An aspartate projecting from a helix stands out at this site on a HIT domain-containing protein from a Thermoplasmata archaeon, amid loops bearing prolines, hydrophobic side chains and arginines. The binder was a nanobody, and both chains are numbered sequentially. Every structure and outcome here was computed, and none was tested at the bench.

Target sequence: MPPGTPSAEPCIFCDIVAHRAPAYLVYEDAEAIAFLDIFPFTRGHLLVVPRHHVPRLTDLAPEEHAPYIRALATICRRAERLSPDYNVTLNQGAAAGQIVFHLHFHVIPRYGEANPFTPSARRRLSEEEARALVAELSPP

Starting nanobody: QVQLVESGGGLVQPGRSLRLSCAASGYTIRIYTMAWYRQAPGKQRELVASIYYNDFTRYADSVKGRFTISRDNGKNTVYLQMNSLKPEDTAVYYCNVNVGNYWGQGTQVTVSS

Predicted structure:
Amino acid sequence: MPPGTPSAEPCIFCDIVAHRAPAYLVYEDAEAIAFLDIFPFTRGHLLVVPRHHVPRLTDLAPEEHAPYIRALATICRRAERLSPDYNVTLNQGAAAGQIVFHLHFHVIPRYGEANPFTPSARRRLSEEEARALVAELSPP
Amino acid sequence: QVQLVESGGGLVQPGRSLRLSCAASGYTIRIYTMAWYRQAPGKQRELVASIYYNDFTRYADSVKGRFTISRDNGKNTVYLQMNSLKPEDTAVYYCNVNVGNYWGQGTQVTVSS
């Protein structure tokens, strides 16, 4: 069935960028925002998201690359308050594990544990834990 | 293969309620964005309600306070509770999942005296 011109698809990260949906924000600037993953692989798992809705890194306009990477580096420095070791990962496409089709890097602090990257290990972040992490990871 | 099947539509009088269901198979809905759209004759398909992985919901202004989207992850099913129905709610209602842009077949809701 041919629909009329579809309205923009709902996107939770667009709604977070626009402050229409709640998130545990730790950083924002003109180009990007960062907030806690509420189903973290490890304590302090962060998402770094450009404000512009594109699904893939390769869809991001060239002039947005540097500001986005600067935001990512800032978040990596924030994660270093939790651990000197962390993964920075990007999933592109559903086969690679991308679930929200708005570009985002994961910053995942590591604490010497065995492999935390199992689907069964993820559980919902509690509000109390989230508030504590926001306080620890926000600017003083 | 991902499949979405809507049900629960019908003919009802203004002021009454209906509950639409969207049963999903071929994937687990918990981690995806699920949405209800509607399309009235001669109109563009419009977003009615969405529910995100974090259970945050959004509604079109025309249905706020009357419609509620919810999901039951154990049944892999998304619901749209439609209260205080009005003639302008008459449309075919479609369920959608954001991954792979899958759609159901639609279910007709007709609100008239």

The first candidate changed the binder's Tyr52 to Ser in CDR2 and was predicted to be severely damaging. The tyrosine had lain against the target's Pro10, Cys11, Ile12 and Asp15, hydrogen bonding to the aspartate. With serine, the model could not place the binder reliably. Serine keeps a hydroxyl but probably lacks the ring's reach and packing surface.

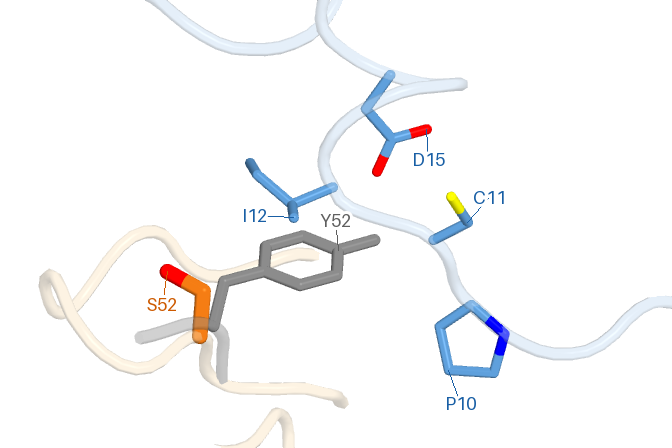
Tyr52 to Ser, overlaid on the earlier pose by target Pro10, Cys11, Ile12 and Asp15, with the old side chain gray, the new orange and target residues blue. Only one of the repeated predictions is pictured each time, with dashes for its possible hydrogen bonds; the text counts only contacts that most of the models share.

Mutating Tyr53 to Ile, next door, was predicted to be beneficial. Tyrosine had touched the target's Ile12, Ile38, Phe39 and Val100, whereas isoleucine met only Ile38 and Phe39. However, the binder's Arg30 now rested on Phe39, and its Asn54 hydrogen bonded to the backbone of target Pro22. A smaller hydrophobic residue may have let its neighbors settle better. This became the running best.

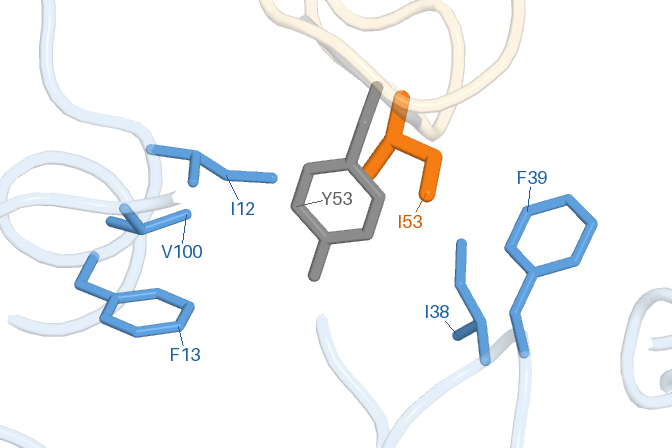
Tyr53 to Ile beside target Ile12, Ile38, Phe39 and Val100.

With Tyr32 to Asp in CDR1, Arg58 to Asn in CDR2 and Val99 to Gln in CDR3, the modelled interaction got stronger. Asp32 added target Val100 to an existing contact with target Ile99. Gln99 left that isoleucine for target Glu9 and a hydrogen bond to the Pro10 backbone. Asn58 replaced a salt bridge to target Asp15 with a hydrogen bond, removing a positive charge near target Arg20, while the binder's Arg30 gained a salt bridge to target Asp37. Relief of repulsion may have helped, but no mutation could be credited alone. All three were carried forward.

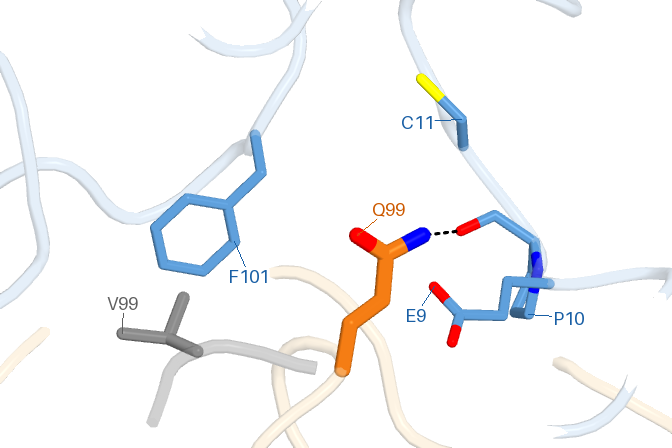
Val99 to Gln by target Glu9, Pro10 and Phe101, with the old binder overlaid on the new pose.

Ser50 to Gly, Ile53 to Phe and Asn98 to Ile together made the nanobody far less likely to bind, by the model. These residues had touched the target's Pro10, Phe39 and Ile99, respectively, and no dependable pose remained. Lost packing at 50, renewed bulk at 53 or lost polarity at 98 could each have contributed.

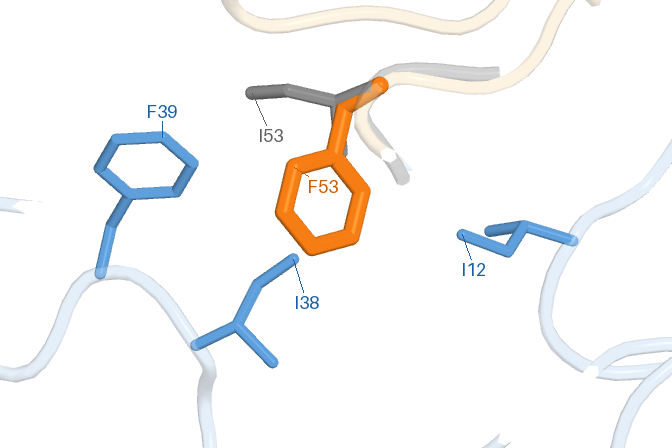
Ile53 to Phe, overlaid on the earlier pose near target Ile12, Ile38 and Phe39.

Pairing Ile29 to Leu in CDR1 with Phe56 to Lys in CDR2 was computed to be highly unfavorable. Ile29 had leaned on target Ile99, and Phe56 had covered the target's Arg20, Ala21 and Pro22. The new placement was uncertain. Lysine plausibly suited that stretch poorly, bringing positive charge toward an arginine, although the leucine could also have mattered.

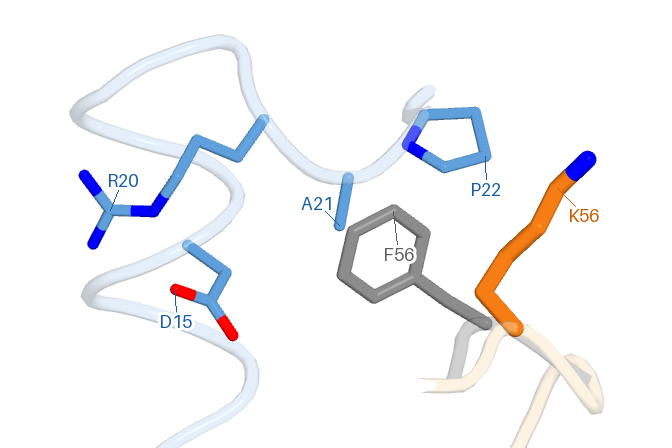
Phe56 to Lys, overlaid on the earlier pose by target Arg20, Ala21 and Pro22.

The next candidate, Asp32 to Tyr with Asn54 to Ile, was predicted to be strongly deleterious. Tyr32 kept target Ile99 but lost Val100. Ile54 packed against the target's Ile12, Pro22 and Ile38 but could not make asparagine's hydrogen bond, and the salt bridge from binder Arg30 disappeared. The added hydrophobic contact apparently did not repay these losses.

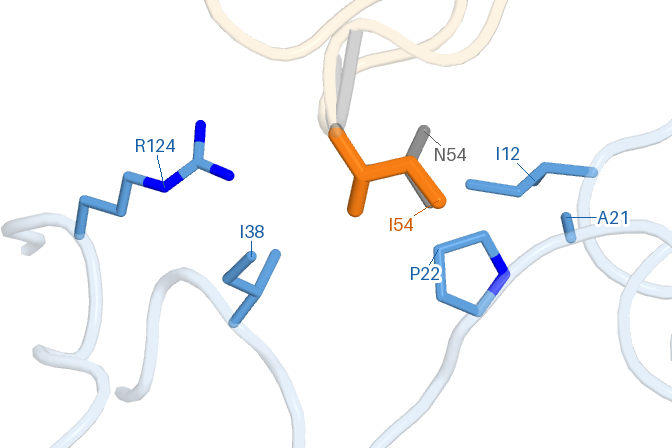
Asn54 to Ile among target Ile12, Pro22 and Ile38.

Restoring three starting residues, through Asp32 to Tyr, Ile53 to Tyr and Gln99 to Val, weakened the modelled interaction. Tyr53 spread across the target's Ile12, Phe13, Ile38, Phe39 and Val100, while Tyr32 lost Val100 and the binder's Val99 moved to target Phe101. The Asn54 hydrogen bond and Arg30 salt bridge both went. Again, broader contact at 53 did not accompany a better prediction.

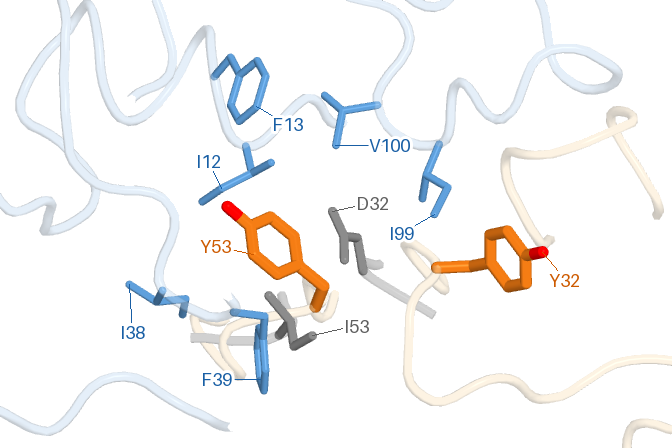
Ile53 to Tyr and Asp32 to Tyr near target Ile12, Phe39, Ile99 and Val100.

Asn58 to His, on its own, was predicted to be very damaging. Asparagine had hydrogen bonded to target Asp15, and histidine left the model without a trustworthy complex. An imidazole can donate a hydrogen bond too, so its size or geometry may have been the obstacle.

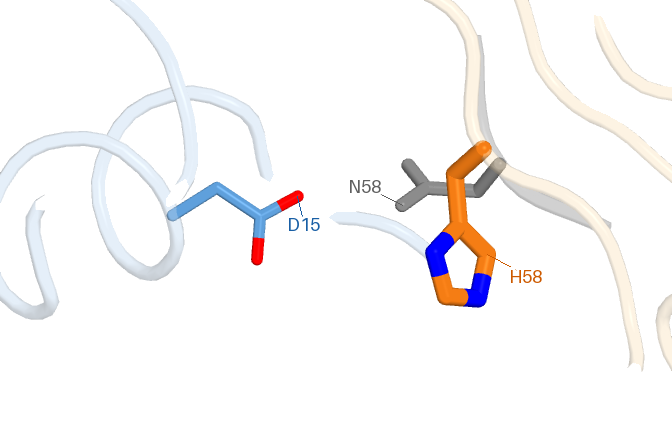
Asn58 to His beside target Asp15.

A candidate carrying Phe56 to Tyr and Gln99 to Ile was much less likely to bind, according to the model, and had no convincing pose. The first mutation added a hydroxyl to the ring lying on target Arg20 through Pro22. The second removed the amide that bonded to the target's Pro10 backbone. Their effects could not be separated.

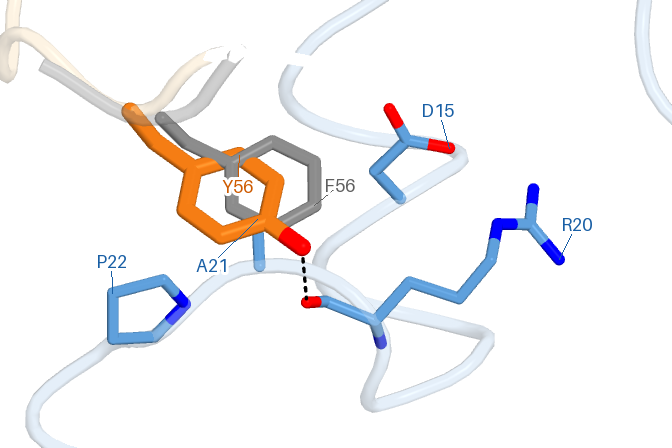
Phe56 to Tyr by target Asp15, Arg20, Ala21 and Pro22.

Asp32 to Tyr with Asn54 to Leu was computed to be very unfavorable. The old contacts with target Ile99 and Val100 and the bond to target Pro22 gave way to an unreliable model. Like isoleucine, leucine cannot hydrogen bond through its side chain, but both had come with Tyr32, so the cause stayed ambiguous.

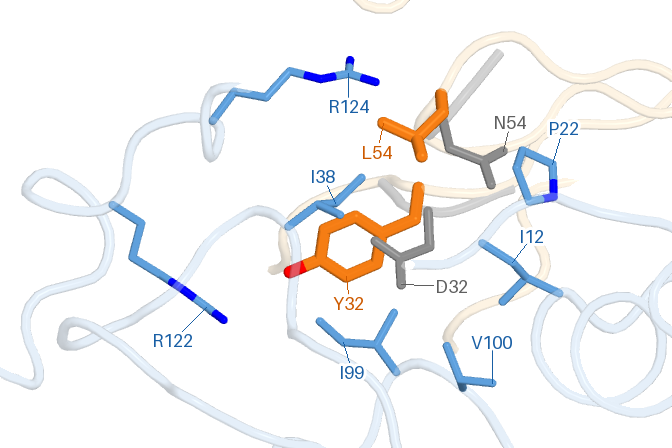
Asn54 to Leu and Asp32 to Tyr, overlaid on the earlier pose near target Pro22, Ile38, Ile99 and Val100.

The modelled interaction became far weaker with Ile29 to Val, Asn54 to Gly and Asp55 to Ser, and no firm placement emerged. Valine shortened a side chain that had reached target Ile99, and glycine removed the amide serving target Pro22. Asp55 had only grazed target Arg124, making the other two likelier suspects, though a change in loop shape was also possible.

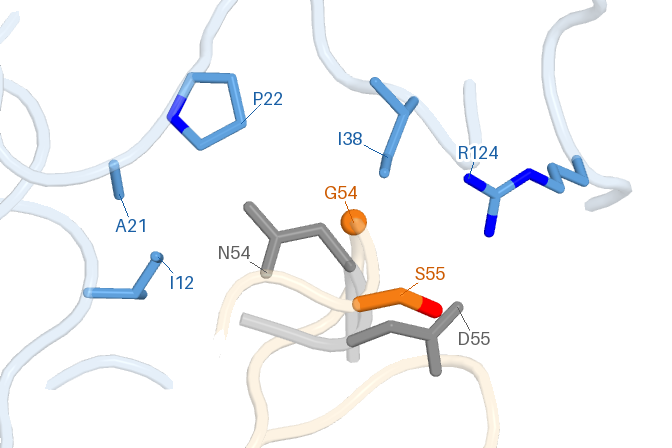
Asn54 to Gly and Asp55 to Ser near target Pro22, Ile38 and Arg124.

Asp32 to Ile with Gln99 to Val was predicted to be advantageous. Ile32 kept the target's Ile99 and Val100 and also reached Ile12, plausibly a better match for that aliphatic cluster than a carboxylate. The binder's Val99 gave up glutamine's hydrogen bond but packed on target Glu9 and Pro10. The pair prevailed despite losing the Arg30 salt bridge and became the running best.

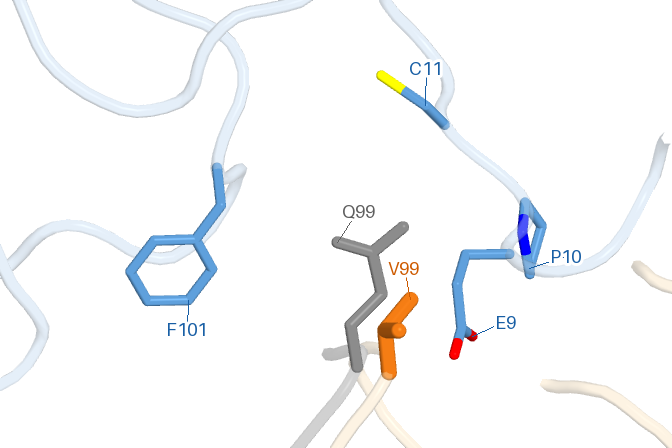
Gln99 to Val beside target Glu9 and Pro10.

Changing Ile31 to Phe in CDR1 was predicted to be highly deleterious. Isoleucine had made no lasting target contact, while the ring reached target Phe39 and Arg122. The pose shifted, however, and the binder's Ile29 and Ile32 lost target Ile99 and Val100, respectively. The new contact seemed to pull CDR1 out of its seat.

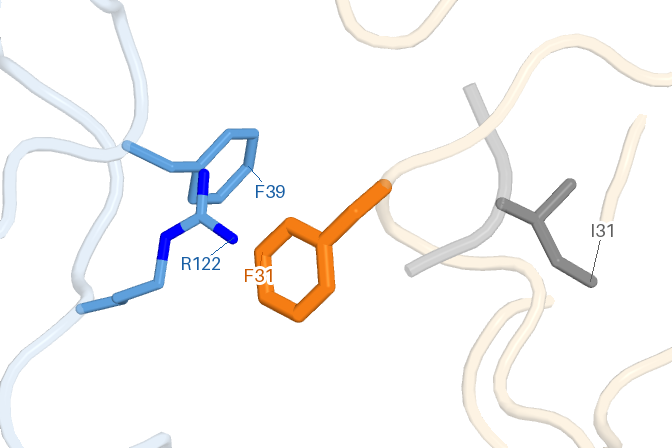
Ile31 to Phe by target Phe39 and Arg122.

Combining Ile31 to Phe with Val99 to Gly was computed to be unfavorable. The ring again found target Phe39, with the same losses at Ile29 and Ile32, and glycine relinquished target Glu9 and Pro10. The setback was smaller than with Phe31 alone, perhaps because the binder's Arg45 and Asn54 made new hydrogen bonds elsewhere.

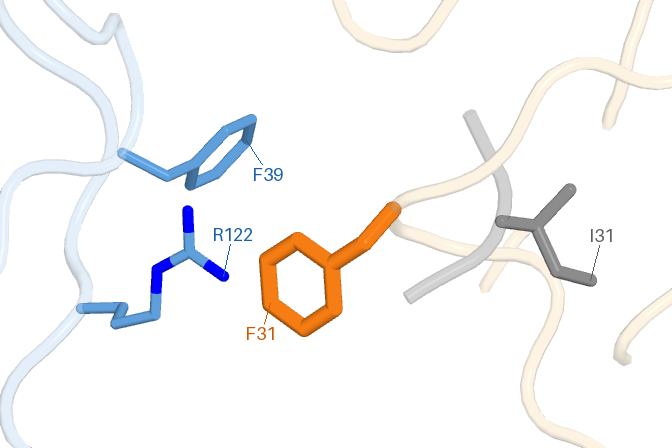
Ile31 to Phe near target Phe39 and Arg122.

Ile31 to Phe with Ile32 to Asp left the candidate far less likely to bind, by the model. Phe31 met target Phe39, but Asp32 merely brushed target Ile99 and abandoned Ile12 and Val100. The binder's Ile29 and Asn98 also lost that same Ile99. Since Phe31 was already harmful in the model, the aspartate's share was unclear.

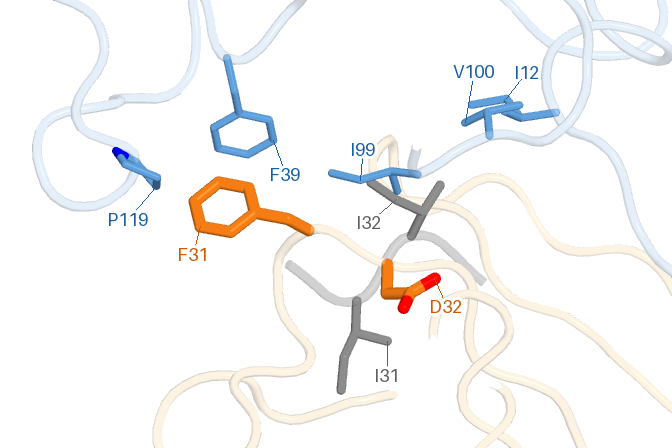
Ile32 to Asp and Ile31 to Phe near target Ile12, Phe39, Ile99 and Val100.

Ile31 to Phe, Asp55 to Glu and Val99 to Gly were together predicted to be severely damaging. Phe31 touched target Phe39, with the familiar CDR1 losses, and Gly99 traded target Glu9 and Pro10 for a glancing contact with Phe101. Asp55 had held no stable contact, and the longer glutamate scarcely reached target Arg124, apparently offering no compensation.

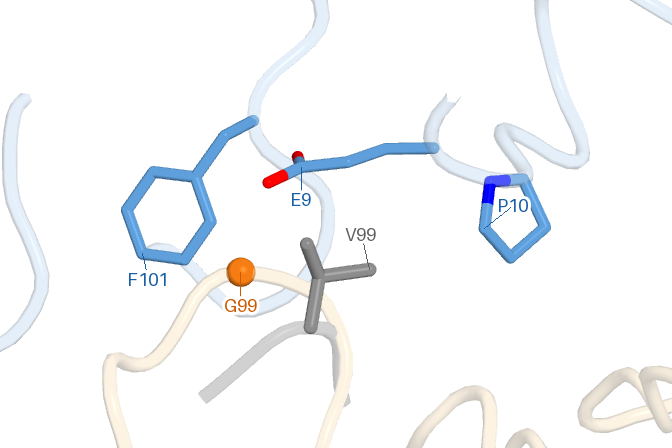
Val99 to Gly by target Glu9, Pro10 and Phe101.

Phe56 to Ser weakened the modelled interaction. The ring had spanned the target's Asp15, Arg20, Ala21 and Pro22, whereas serine retained only Ala21. New contacts from the binder's framework Gln44 to target Thr5, Pro6 and Ser7 did not offset the change, suggesting that broad coverage at 56 mattered.

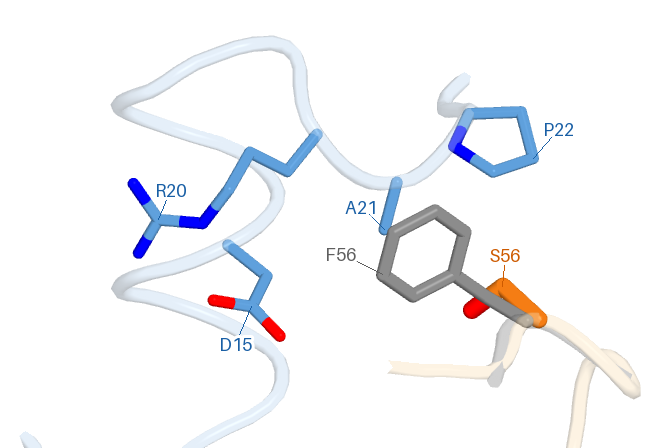
Phe56 to Ser beside target Asp15, Arg20, Ala21 and Pro22.

Val99 to Ile in the binder was predicted to be neutral. Both side chains packed on target Glu9 and Pro10, so the extra carbon seemed to fit without adding anything. The running best kept its valine.

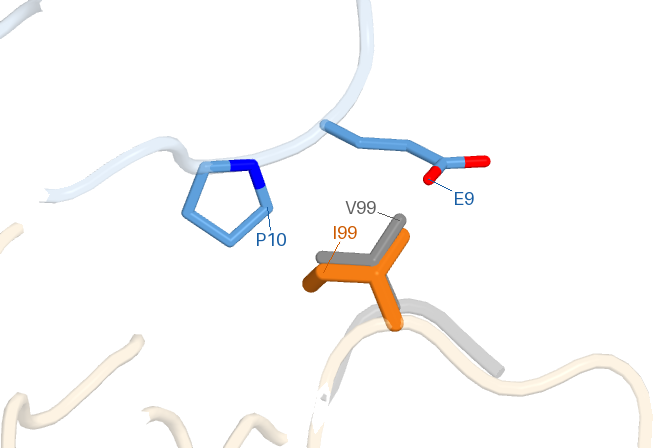
Val99 to Ile against target Glu9 and Pro10.

The best design overall was the candidate that introduced Ile32 and restored Val99. It differed from the start by Tyr32 to Ile, Tyr53 to Ile and Arg58 to Asn, and its confidently modelled interface was predicted to be far more favorable.

Final nanobody: QVQLVESGGGLVQPGRSLRLSCAASGYTIRIITMAWYRQAPGKQRELVASIYINDFTNYADSVKGRFTISRDNGKNTVYLQMNSLKPEDTAVYYCNVNVGNYWGQGTQVTVSS

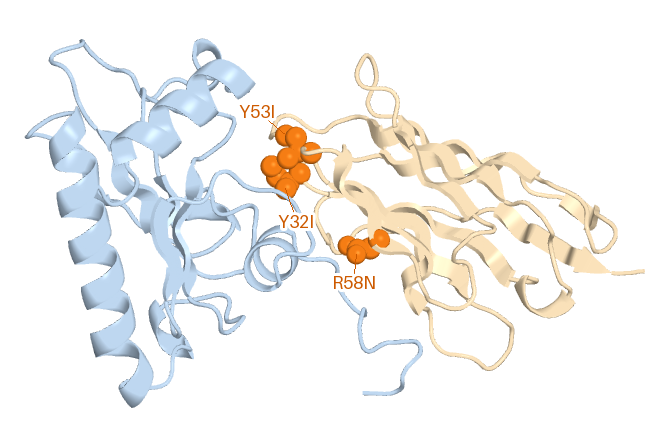
The final complex, with the target pale blue, the binder pale orange and side chains that differ from the start as orange spheres.

For this target, the predictions favored a CDR2 anchor around Asp15: tyrosine at binder position 52 to pack and hydrogen bond, asparagine at 58 as a compact neutral donor, and phenylalanine at 56 across the target's Arg20 through Pro22. They preferred isoleucine to tyrosine at 53, against target Phe39. With less certainty, since these positions changed only in combinations, they favored asparagine at 54 for the target's Pro22 backbone and isoleucines at 29 and 32 against its hydrophobic cluster of Ile12, Ile99 and Val100. Valine or isoleucine served at binder position 99, joining Thr33, Leu47 and Ser50 around target Pro10. The models argued against serine at 52 or 56, histidine at 58, and phenylalanine at 31, where a new contact repeatedly came at the expense of existing CDR1 packing.